The site on this addiction module antidote protein posed a problem of mixed chemistry. Its largely helical surface set methionines, alanines, a valine and a tyrosine among charged and polar groups, so a nanobody had to cover nonpolar patches without leaving buried charges unpaired.

The target sequence was: MKRHDDAVVEMLRQDPGMALDYLRAAFDELDEQGGEAAFLMALRHVVEAQGGMAVVAERAKVSRESLYRALSPKGNPTLRTMTAVIKATGIQFHDLMHVH

The starting nanobody was: EVQLVESGGGLVQPGGSLRLSCAASGFTFGFYYMYWVRQAPGKGLEWVSEINQDGSSTKYADSVEGRFTISRDNAKNTLYLQMNSLRPEDTAVYYCAKRVRPGGPSPLSSLSRGQGTLVTVSS

This is the structural model for those sequences.
């Protein structure tokens, strides 16, 4: 685990309920240049805060290697993998949208 | 609602100083890299400065390096730009902006929700 002292990861560890708000913030930027990579980064921070790649990969029923690759800066996860990982963090896809 | 409200602009002589503020509300300030960008009359947006989420990393455009200092106070949800040794070419409307992205070279124009704050540097 390479980023334990990242300020955002530490904030998420102190208040796990912020994970949804953080993913929503990144989701809102998804259509902008670099937004896909930013979303993967945000998800990586949430995964790190929730025990790291090994723990979340087990919950998501994906290999640890697949999770590392999916959430890397140049990752291109399948929709299935993305959905599984987000659910493993306790968040559903529909929760990423703002209330109507 | 998400708001970014810039203030502190004005008319100043060359060599003078100004301190700009950006008051943020409606979102979690600490999630975001913050930016100052500016637009001189008749020109496109120009990136000025970037600060990471906790203020531990700052970056500046070459044209302002050594003269401008970006800072943030996360307890007050406020971003600052201290501008010293101002020059006529610094004349612009200054906007603050936010992005989730970790430090990248390309802070594209993101939407400021305010009108910006005008800095005019003139004799």
């Amino acid at each position: 685990m390479k980023r334990h002292d990242d300020a955002v990861v530490e904030m998420l560890r102190q208040d796990p309920g912020m994970a949804l708000d953080y993913l929503r913030a990144a989701f809102d930027e998804l259509d902008e240049q670099g937004g896909e990579a930013a979303f993967l980064m945000a998800l990586r921070h949430v995964v790190e805060a929730q025990g790291g790649m090994a723990v979340v990969a087990e919950r998501a029923k994906v290999s640890r290697e697949s999770l590392y690759r999916a959430l890397s800066p140049k990752g291109n996860p399948t929709l299935r993998t993305m959905t599984a990982v987000i659910k493993a963090t306790g968040i559903q896809f529909h929760d990423l949208m703002h209330v109507h | 609602e998400v708001q970014l409200v810039e203030s502190g602009g004005g008319l100043v002589q060359p060599g003078g100083s100004l301190r700009l503020s950006c008051a943020a509300s409606g979102f979690t300030f600490g999630f975001y890299y913050m930016y100052w960008v500016r637009q001189a009359p008749g020109k496109g947006l120009e990136w000025v400065s970037e600060i990471n989420q906790d203020g531990s990393s700052t970056k500046y455009a070459d044209s302002v390096e050594g003269r401008f200092t970006i800072s943030r106070d996360n307890a007050k949800n406020t971003l600052y730009l201290q501008m010293n040794s101002l020059r006529p070419e610094d004349t612009a409307v200054y906007y603050c902006a936010k992005r989730v992205r970790p430090g990248g070279p390309s802070p594209l124009s993101s939407l400021s929700r305010g009108q910006g704050t005008l800095v005019t540097v003139s004799s």

All structures and outcomes described here were predicted computationally, and none was tested by experiment.

Initially, Phe31 in the binder's first loop, CDR1, rested on target Met11, Met18, Asp21 and Tyr22. CDR2 met target Ala7 and Val8, while CDR3 reached residues from target Ala25 to Met41. Each chain is numbered sequentially, and residues belong to the binder unless assigned to the target. Each candidate was built on and compared with the current lead, at first the starting nanobody.

## Candidate 1

Phe31Met/Lys98Asn/Arg99Asn replaced the CDR1 phenyl ring, a lysine that grazed target Glu29 and an arginine salt-bridged to target Glu32. The calculation strongly disfavored it. No reliable pose emerged, so lost ring packing and lost charge pairing both remained possible causes.

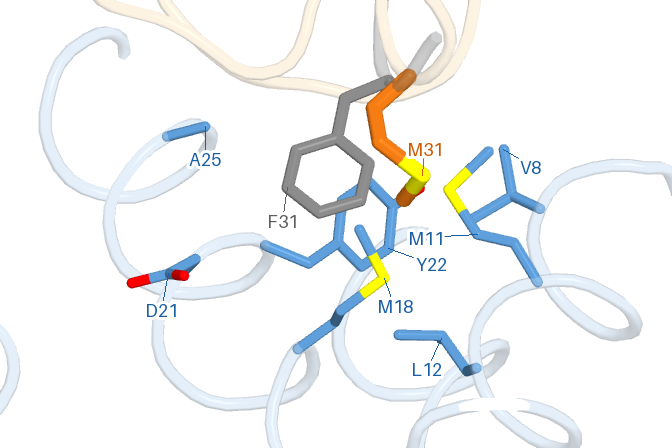
Phe31Met is overlaid on the earlier pose, with the old side chain gray, the new one orange and target residues, including Met11, Met18 and Tyr22, blue. The close-ups each come from a single predicted structure, whose polar contacts are dashed; the discussion ignores those that don't recur across predictions.

## Candidate 2

Asn52Asp put a negative charge at a CDR2 position with no persistent target contact. Predicted binding was essentially unchanged, and the swap was not kept. Asp52 lay against target His4, and Tyr33 gained packing and a hydrogen bond there. The cost of desolvating a carboxylate may have offset these additions.

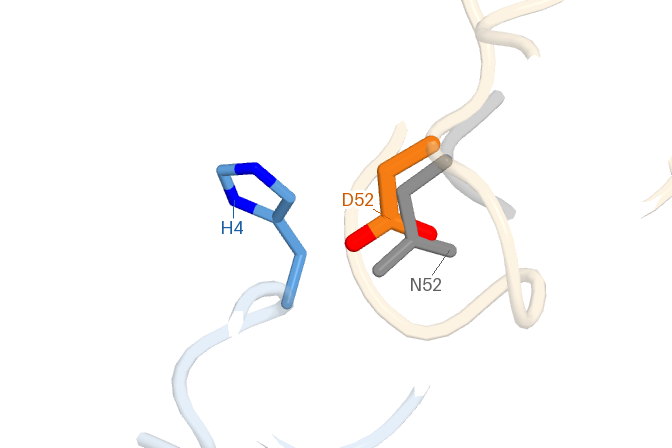
Asn52Asp is shown with target His4.

## Candidate 3

In Thr28Val/Gly30Tyr/Leu108Tyr, the threonine had brushed target Met18, the glycine had skimmed target Val8 and Met11, and the CDR3 leucine had no steady partner. This was a far poorer predicted binder and could not be placed with confidence. Tyrosine may have needed more room than glycine left, although no swap was tested alone.

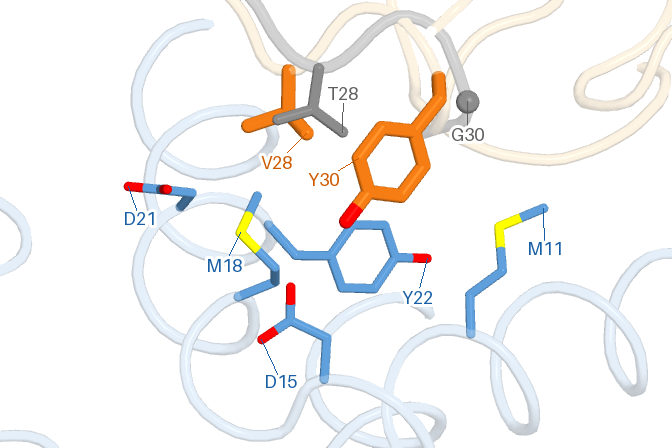
Gly30Tyr and Thr28Val appear with target Met11, Met18 and Asp21.

## Candidate 4

Tyr32Phe/Gln53Arg altered a CDR1 tyrosine at the fringe of target Ala25 and Glu29 and a CDR2 glutamine resting on target Val8. The pair was predicted to destabilize the complex severely. The binding mode was unresolved, but a charge beside nonpolar valine was one plausible liability.

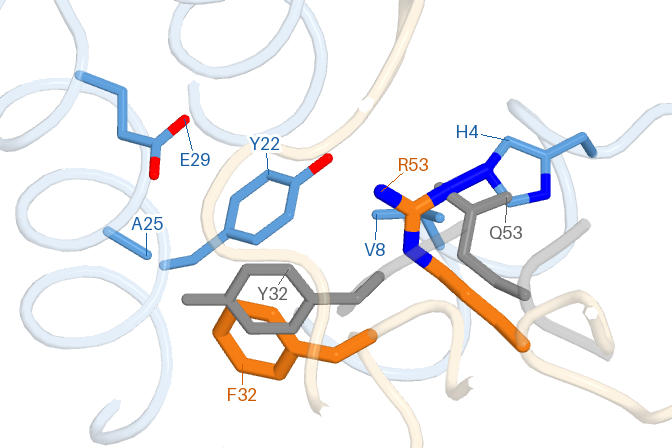
Gln53Arg and Tyr32Phe are drawn with target Val8, Ala25 and Glu29.

## Candidate 5

Thr28Arg/Gly30Ser/Asp54Glu enlarged two CDR1 residues lightly touching target Met18, Val8 and Met11, and lengthened an aspartate lying on target Ala7. Together the swaps were expected to hurt binding greatly, and no dependable pose explained why. As in candidate 3, Gly30 had been lost, which hinted that its small size or flexibility mattered.

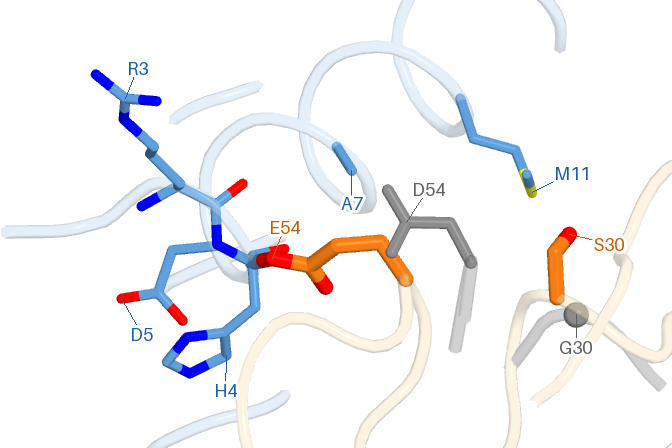
Asp54Glu and Gly30Ser are shown with target His4, Ala7 and Met11.

## Candidate 6

Tyr32Arg/Gly104Pro/Leu108Gly changed the tyrosine bordering target Ala25 and Glu29, plus two CDR3 residues without lasting contacts. Predicted binding diminished sharply, and the pose was uncertain. Proline restricts a backbone and glycine loosens it, so an altered loop may have contributed alongside the lost ring.

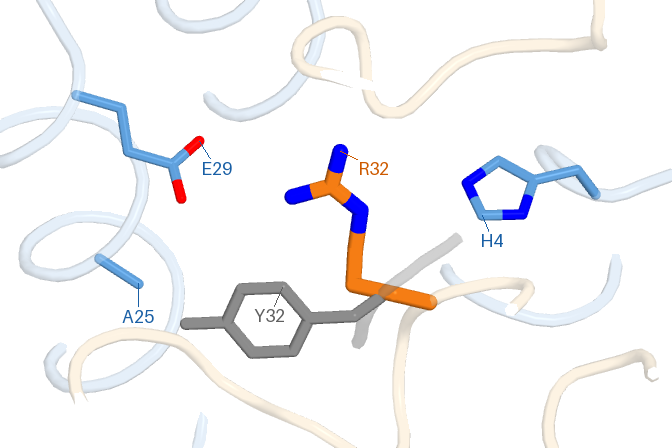
Tyr32Arg appears with target His4, Ala25 and Glu29.

## Candidate 7

Tyr32Phe alone removed the hydroxyl from the ring beside target Ala25 and Glu29. It was disfavored by the calculation and gave no trustworthy pose. The hydroxyl therefore seemed useful despite the residue's marginal contacts. Candidate 4 had fared worse, suggesting that Gln53Arg carried an additional cost.

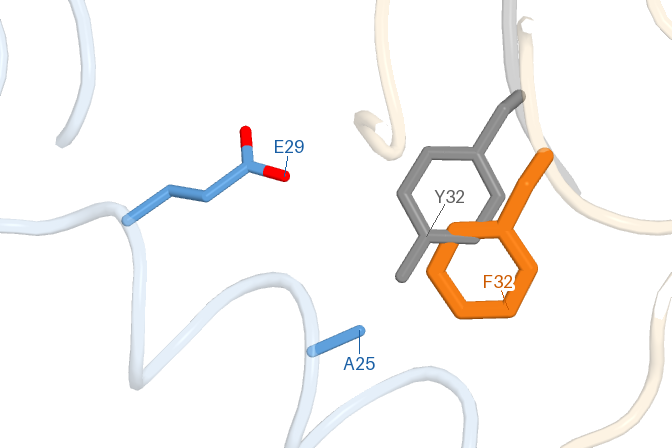
Tyr32Phe is drawn with target Ala25 and Glu29.

## Candidate 8

Phe31Tyr/Arg99Asn added a hydroxyl to the ring on target Met11, Met18, Asp21 and Tyr22, and replaced the arginine paired with target Glu32. The result was a much poorer predicted binder, with no settled placement. Arg99Asn, shared with candidate 1, was a reasonable suspect, but position 31 had changed both times.

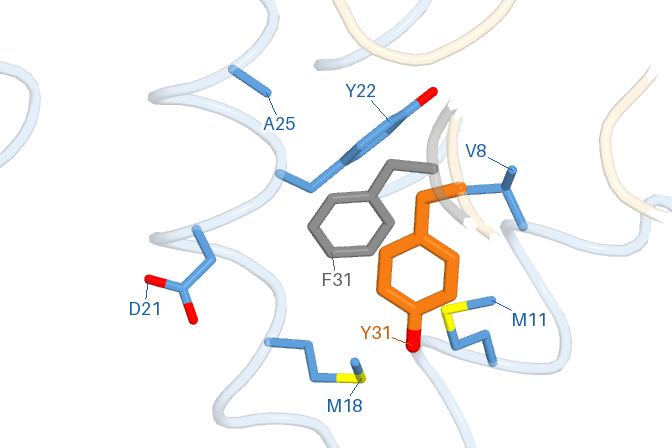
Phe31Tyr is overlaid on the earlier pose beside target Met11, Met18, Asp21 and Tyr22.

## Candidate 9

Phe31Ile/Ser56Thr/Leu111Asn exchanged the same ring for a branched aliphatic side chain and altered CDR2 and CDR3 residues lacking steady contacts. The calculation favored this candidate, which became the current lead.

Ile31 retained target Met11, Met18 and Asp21 but gave up target Tyr22. The pose shifted: Thr28 packed against and hydrogen-bonded to target Asp21, Tyr33 hydrogen-bonded to target His4, and Gln53 left target Val8. The smaller side chain may have let CDR1 settle into these polar contacts, although this comparison could not separate the three swaps.

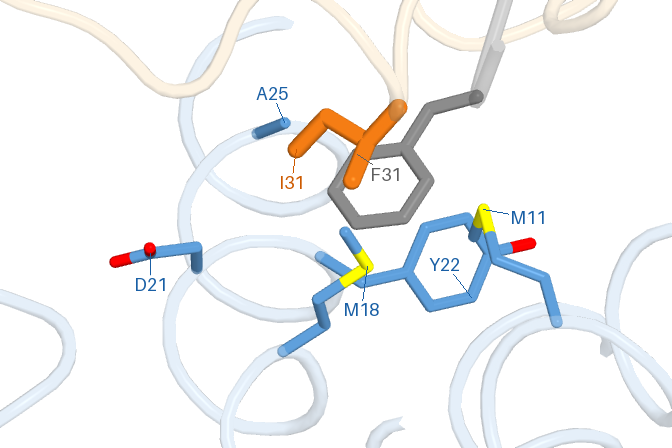
Phe31Ile is shown with target Met11, Met18, Asp21 and Tyr22.

## Candidate 10

Val100Ile added one carbon to a CDR3 residue that now lay against target Tyr22, Ala25, Ala26 and Glu29, its backbone hydrogen-bonded to that glutamate. The swap was predicted to stabilize the complex and was carried forward. Ile100 had the same partners, so the gain probably came from filling the space over the small alanines more completely.

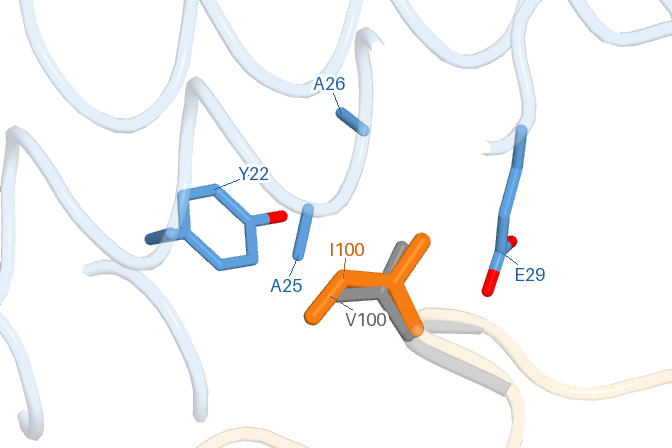
Val100Ile appears with target Tyr22, Ala25, Ala26 and Glu29.

## Candidate 11

Gln53Phe/Ser57Thr changed CDR2, where the glutamine now rested on target Met11 and the serine had no regular partner. Expected to help binding, both swaps entered the current lead. Phe53 covered target Ala7, Val8 and Met11, whereas Thr57 only grazed target Arg3. A hydrophobic ring on a nonpolar helix face was the likelier explanation, though neither swap was isolated.

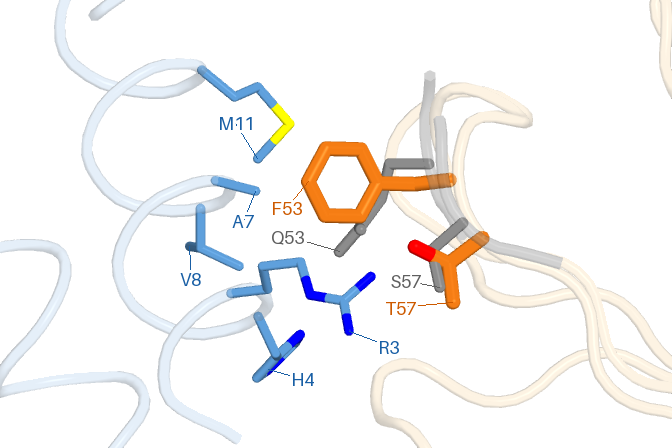
Gln53Phe and Ser57Thr are drawn with target Arg3, Ala7, Val8 and Met11.

## Candidate 12

Tyr32Phe/Ile100Leu/Arg101Asp involved three interface residues. Tyr32 lay on target Ala25, and Ile100 on target Tyr22, Ala25 and Glu29. Arg101 formed a salt bridge with target Glu32, hydrogen-bonded to the backbone of target Gln33 and touched target Ala38. The combination was predicted to diminish binding and was dropped.

Phe32 kept its contact, and Leu100 kept the backbone hydrogen bond but packed against target Ala26 in place of Glu29. Asp101 merely brushed target His4. Reversing the charge near an acidic loop probably cost more than Pro105 recovered by meeting target Glu32, Gly34 and Gly35, though the other swaps may have contributed.

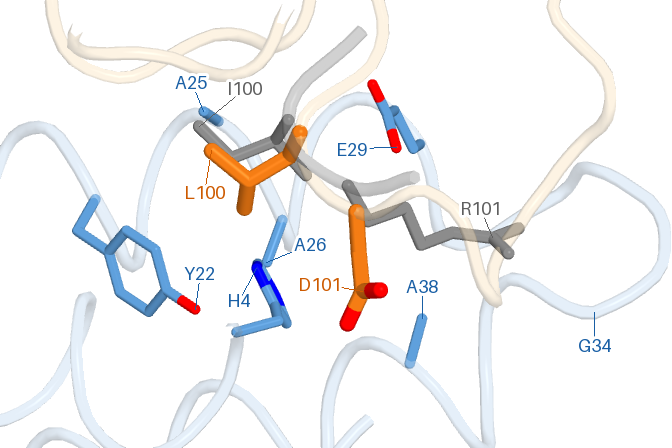
Ile100Leu and Arg101Asp are shown with target His4, Tyr22, Ala26, Glu29 and Ala38.

## Candidate 13

Ile31Phe/Ile100Val/Gly103Pro restored two starting residues and replaced a CDR3 glycine with no stable contact. Ile31 had touched target Met11 and Asp21, and Ile100 target Tyr22, Ala25 and Glu29. The calculation disfavored this heavily and yielded no convincing pose. Undoing earlier swaps was a plausible cause, as was stiffening the loop.

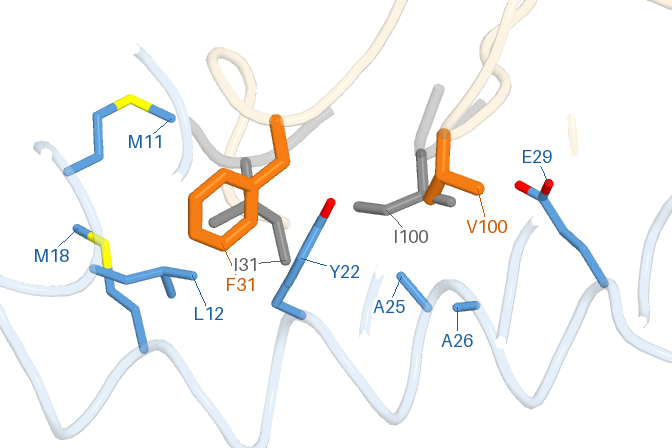
Ile100Val and Ile31Phe appear with target Met11, Met18, Tyr22 and Ala25.

## Candidate 14

Tyr33Arg/Arg101Val/Ser109Phe replaced the ring packed and hydrogen-bonded against target His4, the arginine engaging target Glu32, Gln33 and Ala38, and a serine without a steady partner. A large destabilization of the complex was predicted. Arg33 kept a hydrogen bond but lost the packing, Val101 retained only target Ala38, and Phe109 found no lasting contact. Losing the ring and the polar contacts of Arg101 offered a likely joint explanation.

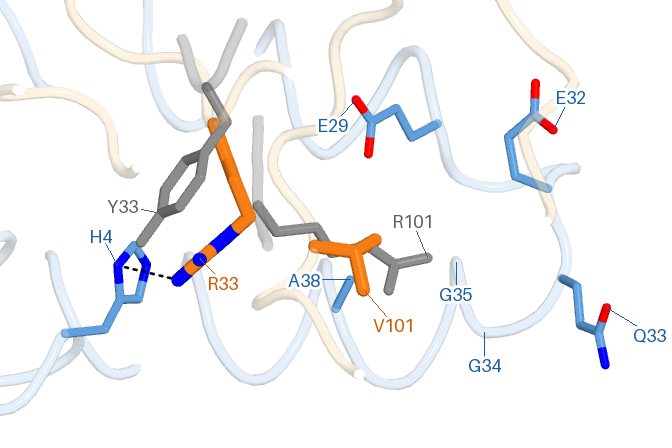
Arg101Val and Tyr33Arg are drawn with target His4, Glu32, Gln33 and Ala38.

## Candidate 15

Tyr33Thr/Ile100Arg/Arg101Asn again changed the partners of target His4 and Glu32, along with the isoleucine on target Tyr22, Ala25 and Glu29. It was expected to hurt binding badly.

In a shifted pose, Arg100 formed a salt bridge with target Glu29, and Asn101 and Phe53 met target His4. However, Thr33 had no steady contact, Ile31 traded target Asp21 for Tyr22, Tyr32 left target Ala25, and Arg99 lost its bridge to target Glu32. The new ion pair apparently could not repay disruption on this scale.

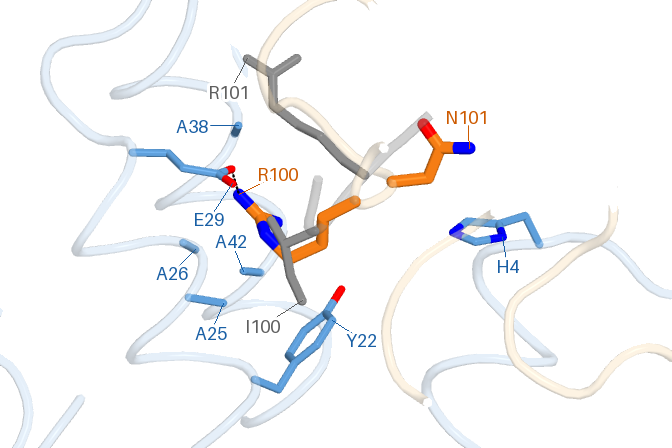
Ile100Arg and Arg101Asn are shown with target His4, Tyr22, Ala25 and Glu29.

## Candidate 16

Ile31Phe alone returned the original ring to the position touching target Met11 and Asp21. Predicted binding fell steeply, and no reliable pose remained. This supported a role for isoleucine in the gain of candidate 9, and the reversion could by itself have accounted for candidate 13. Since the starting design had accommodated phenylalanine, the shifted interface may have left less room.

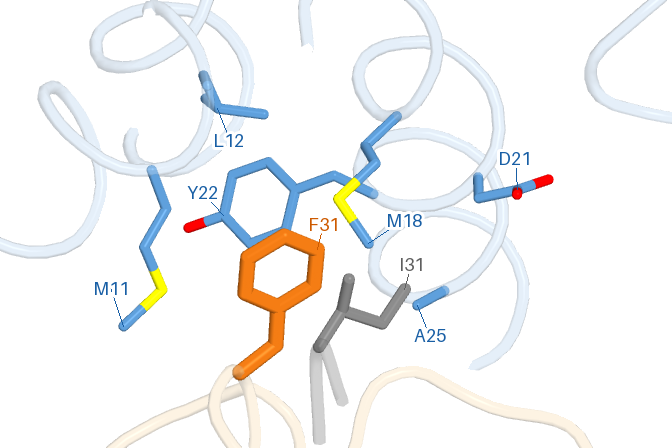
Ile31Phe appears with target Met11, Met18, Asp21 and Tyr22.

## Candidate 17

Ile31Trp placed an indole at the same contact with target Met11 and Asp21. It was strongly disfavored by the calculation, and the current lead stood. Without a well-defined pose, crowding could only be inferred, but it agreed with the phenylalanine result.

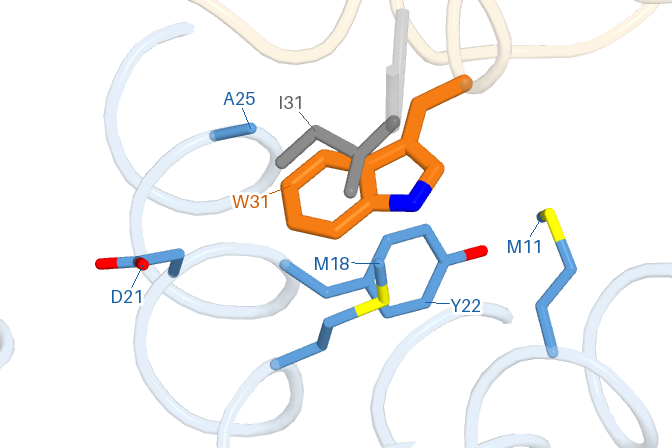
Ile31Trp is drawn with target Met11, Met18, Asp21 and Tyr22.

## The resulting design

Candidate 11 was the best overall and a far better predicted binder than the start. It carried Phe31Ile/Gln53Phe/Ser56Thr/Ser57Thr/Val100Ile/Leu111Asn, and its interface was modelled with confidence.

Its sequence was: EVQLVESGGGLVQPGGSLRLSCAASGFTFGIYYMYWVRQAPGKGLEWVSEINFDGTTTKYADSVEGRFTISRDNAKNTLYLQMNSLRPEDTAVYYCAKRIRPGGPSPLSSNSRGQGTLVTVSS

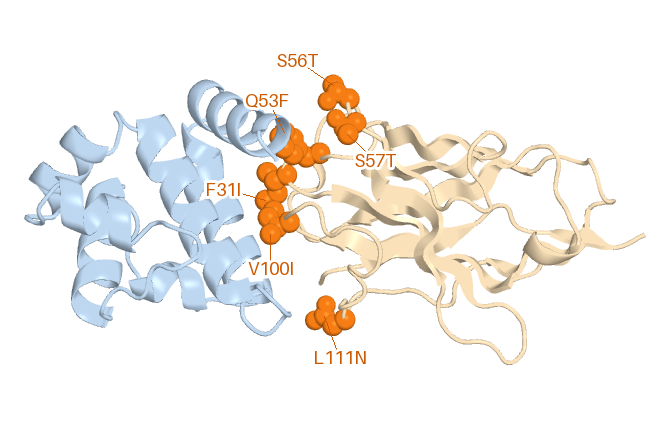
The final complex is shown with the target pale blue, the binder pale orange and side chains that differ from the start as orange spheres.

The predictions favored hydrophobic side chains sized to each patch: compact isoleucine at 31 against target Met11, isoleucine at 100 over target Tyr22 and Ala25, and probably phenylalanine at 53 across target Ala7, Val8 and Met11. Polar partners surrounded them. Thr28 hydrogen-bonded to target Asp21, Tyr33 to target His4 and the backbone of Ile100 to target Glu29, while Arg99 and Arg101 both paired with target Glu32. The swaps at 56, 57 and 111 had no demonstrated benefit of their own.

The clearest things to avoid, according to the predictions, were a bulky aromatic at 31 in the final interface and loss of the Tyr32 hydroxyl. On the less direct evidence of combined swaps, the predictions also favored retaining Gly30, Tyr33 and both CDR3 interface arginines, and keeping positive charge away from positions 53 and 100.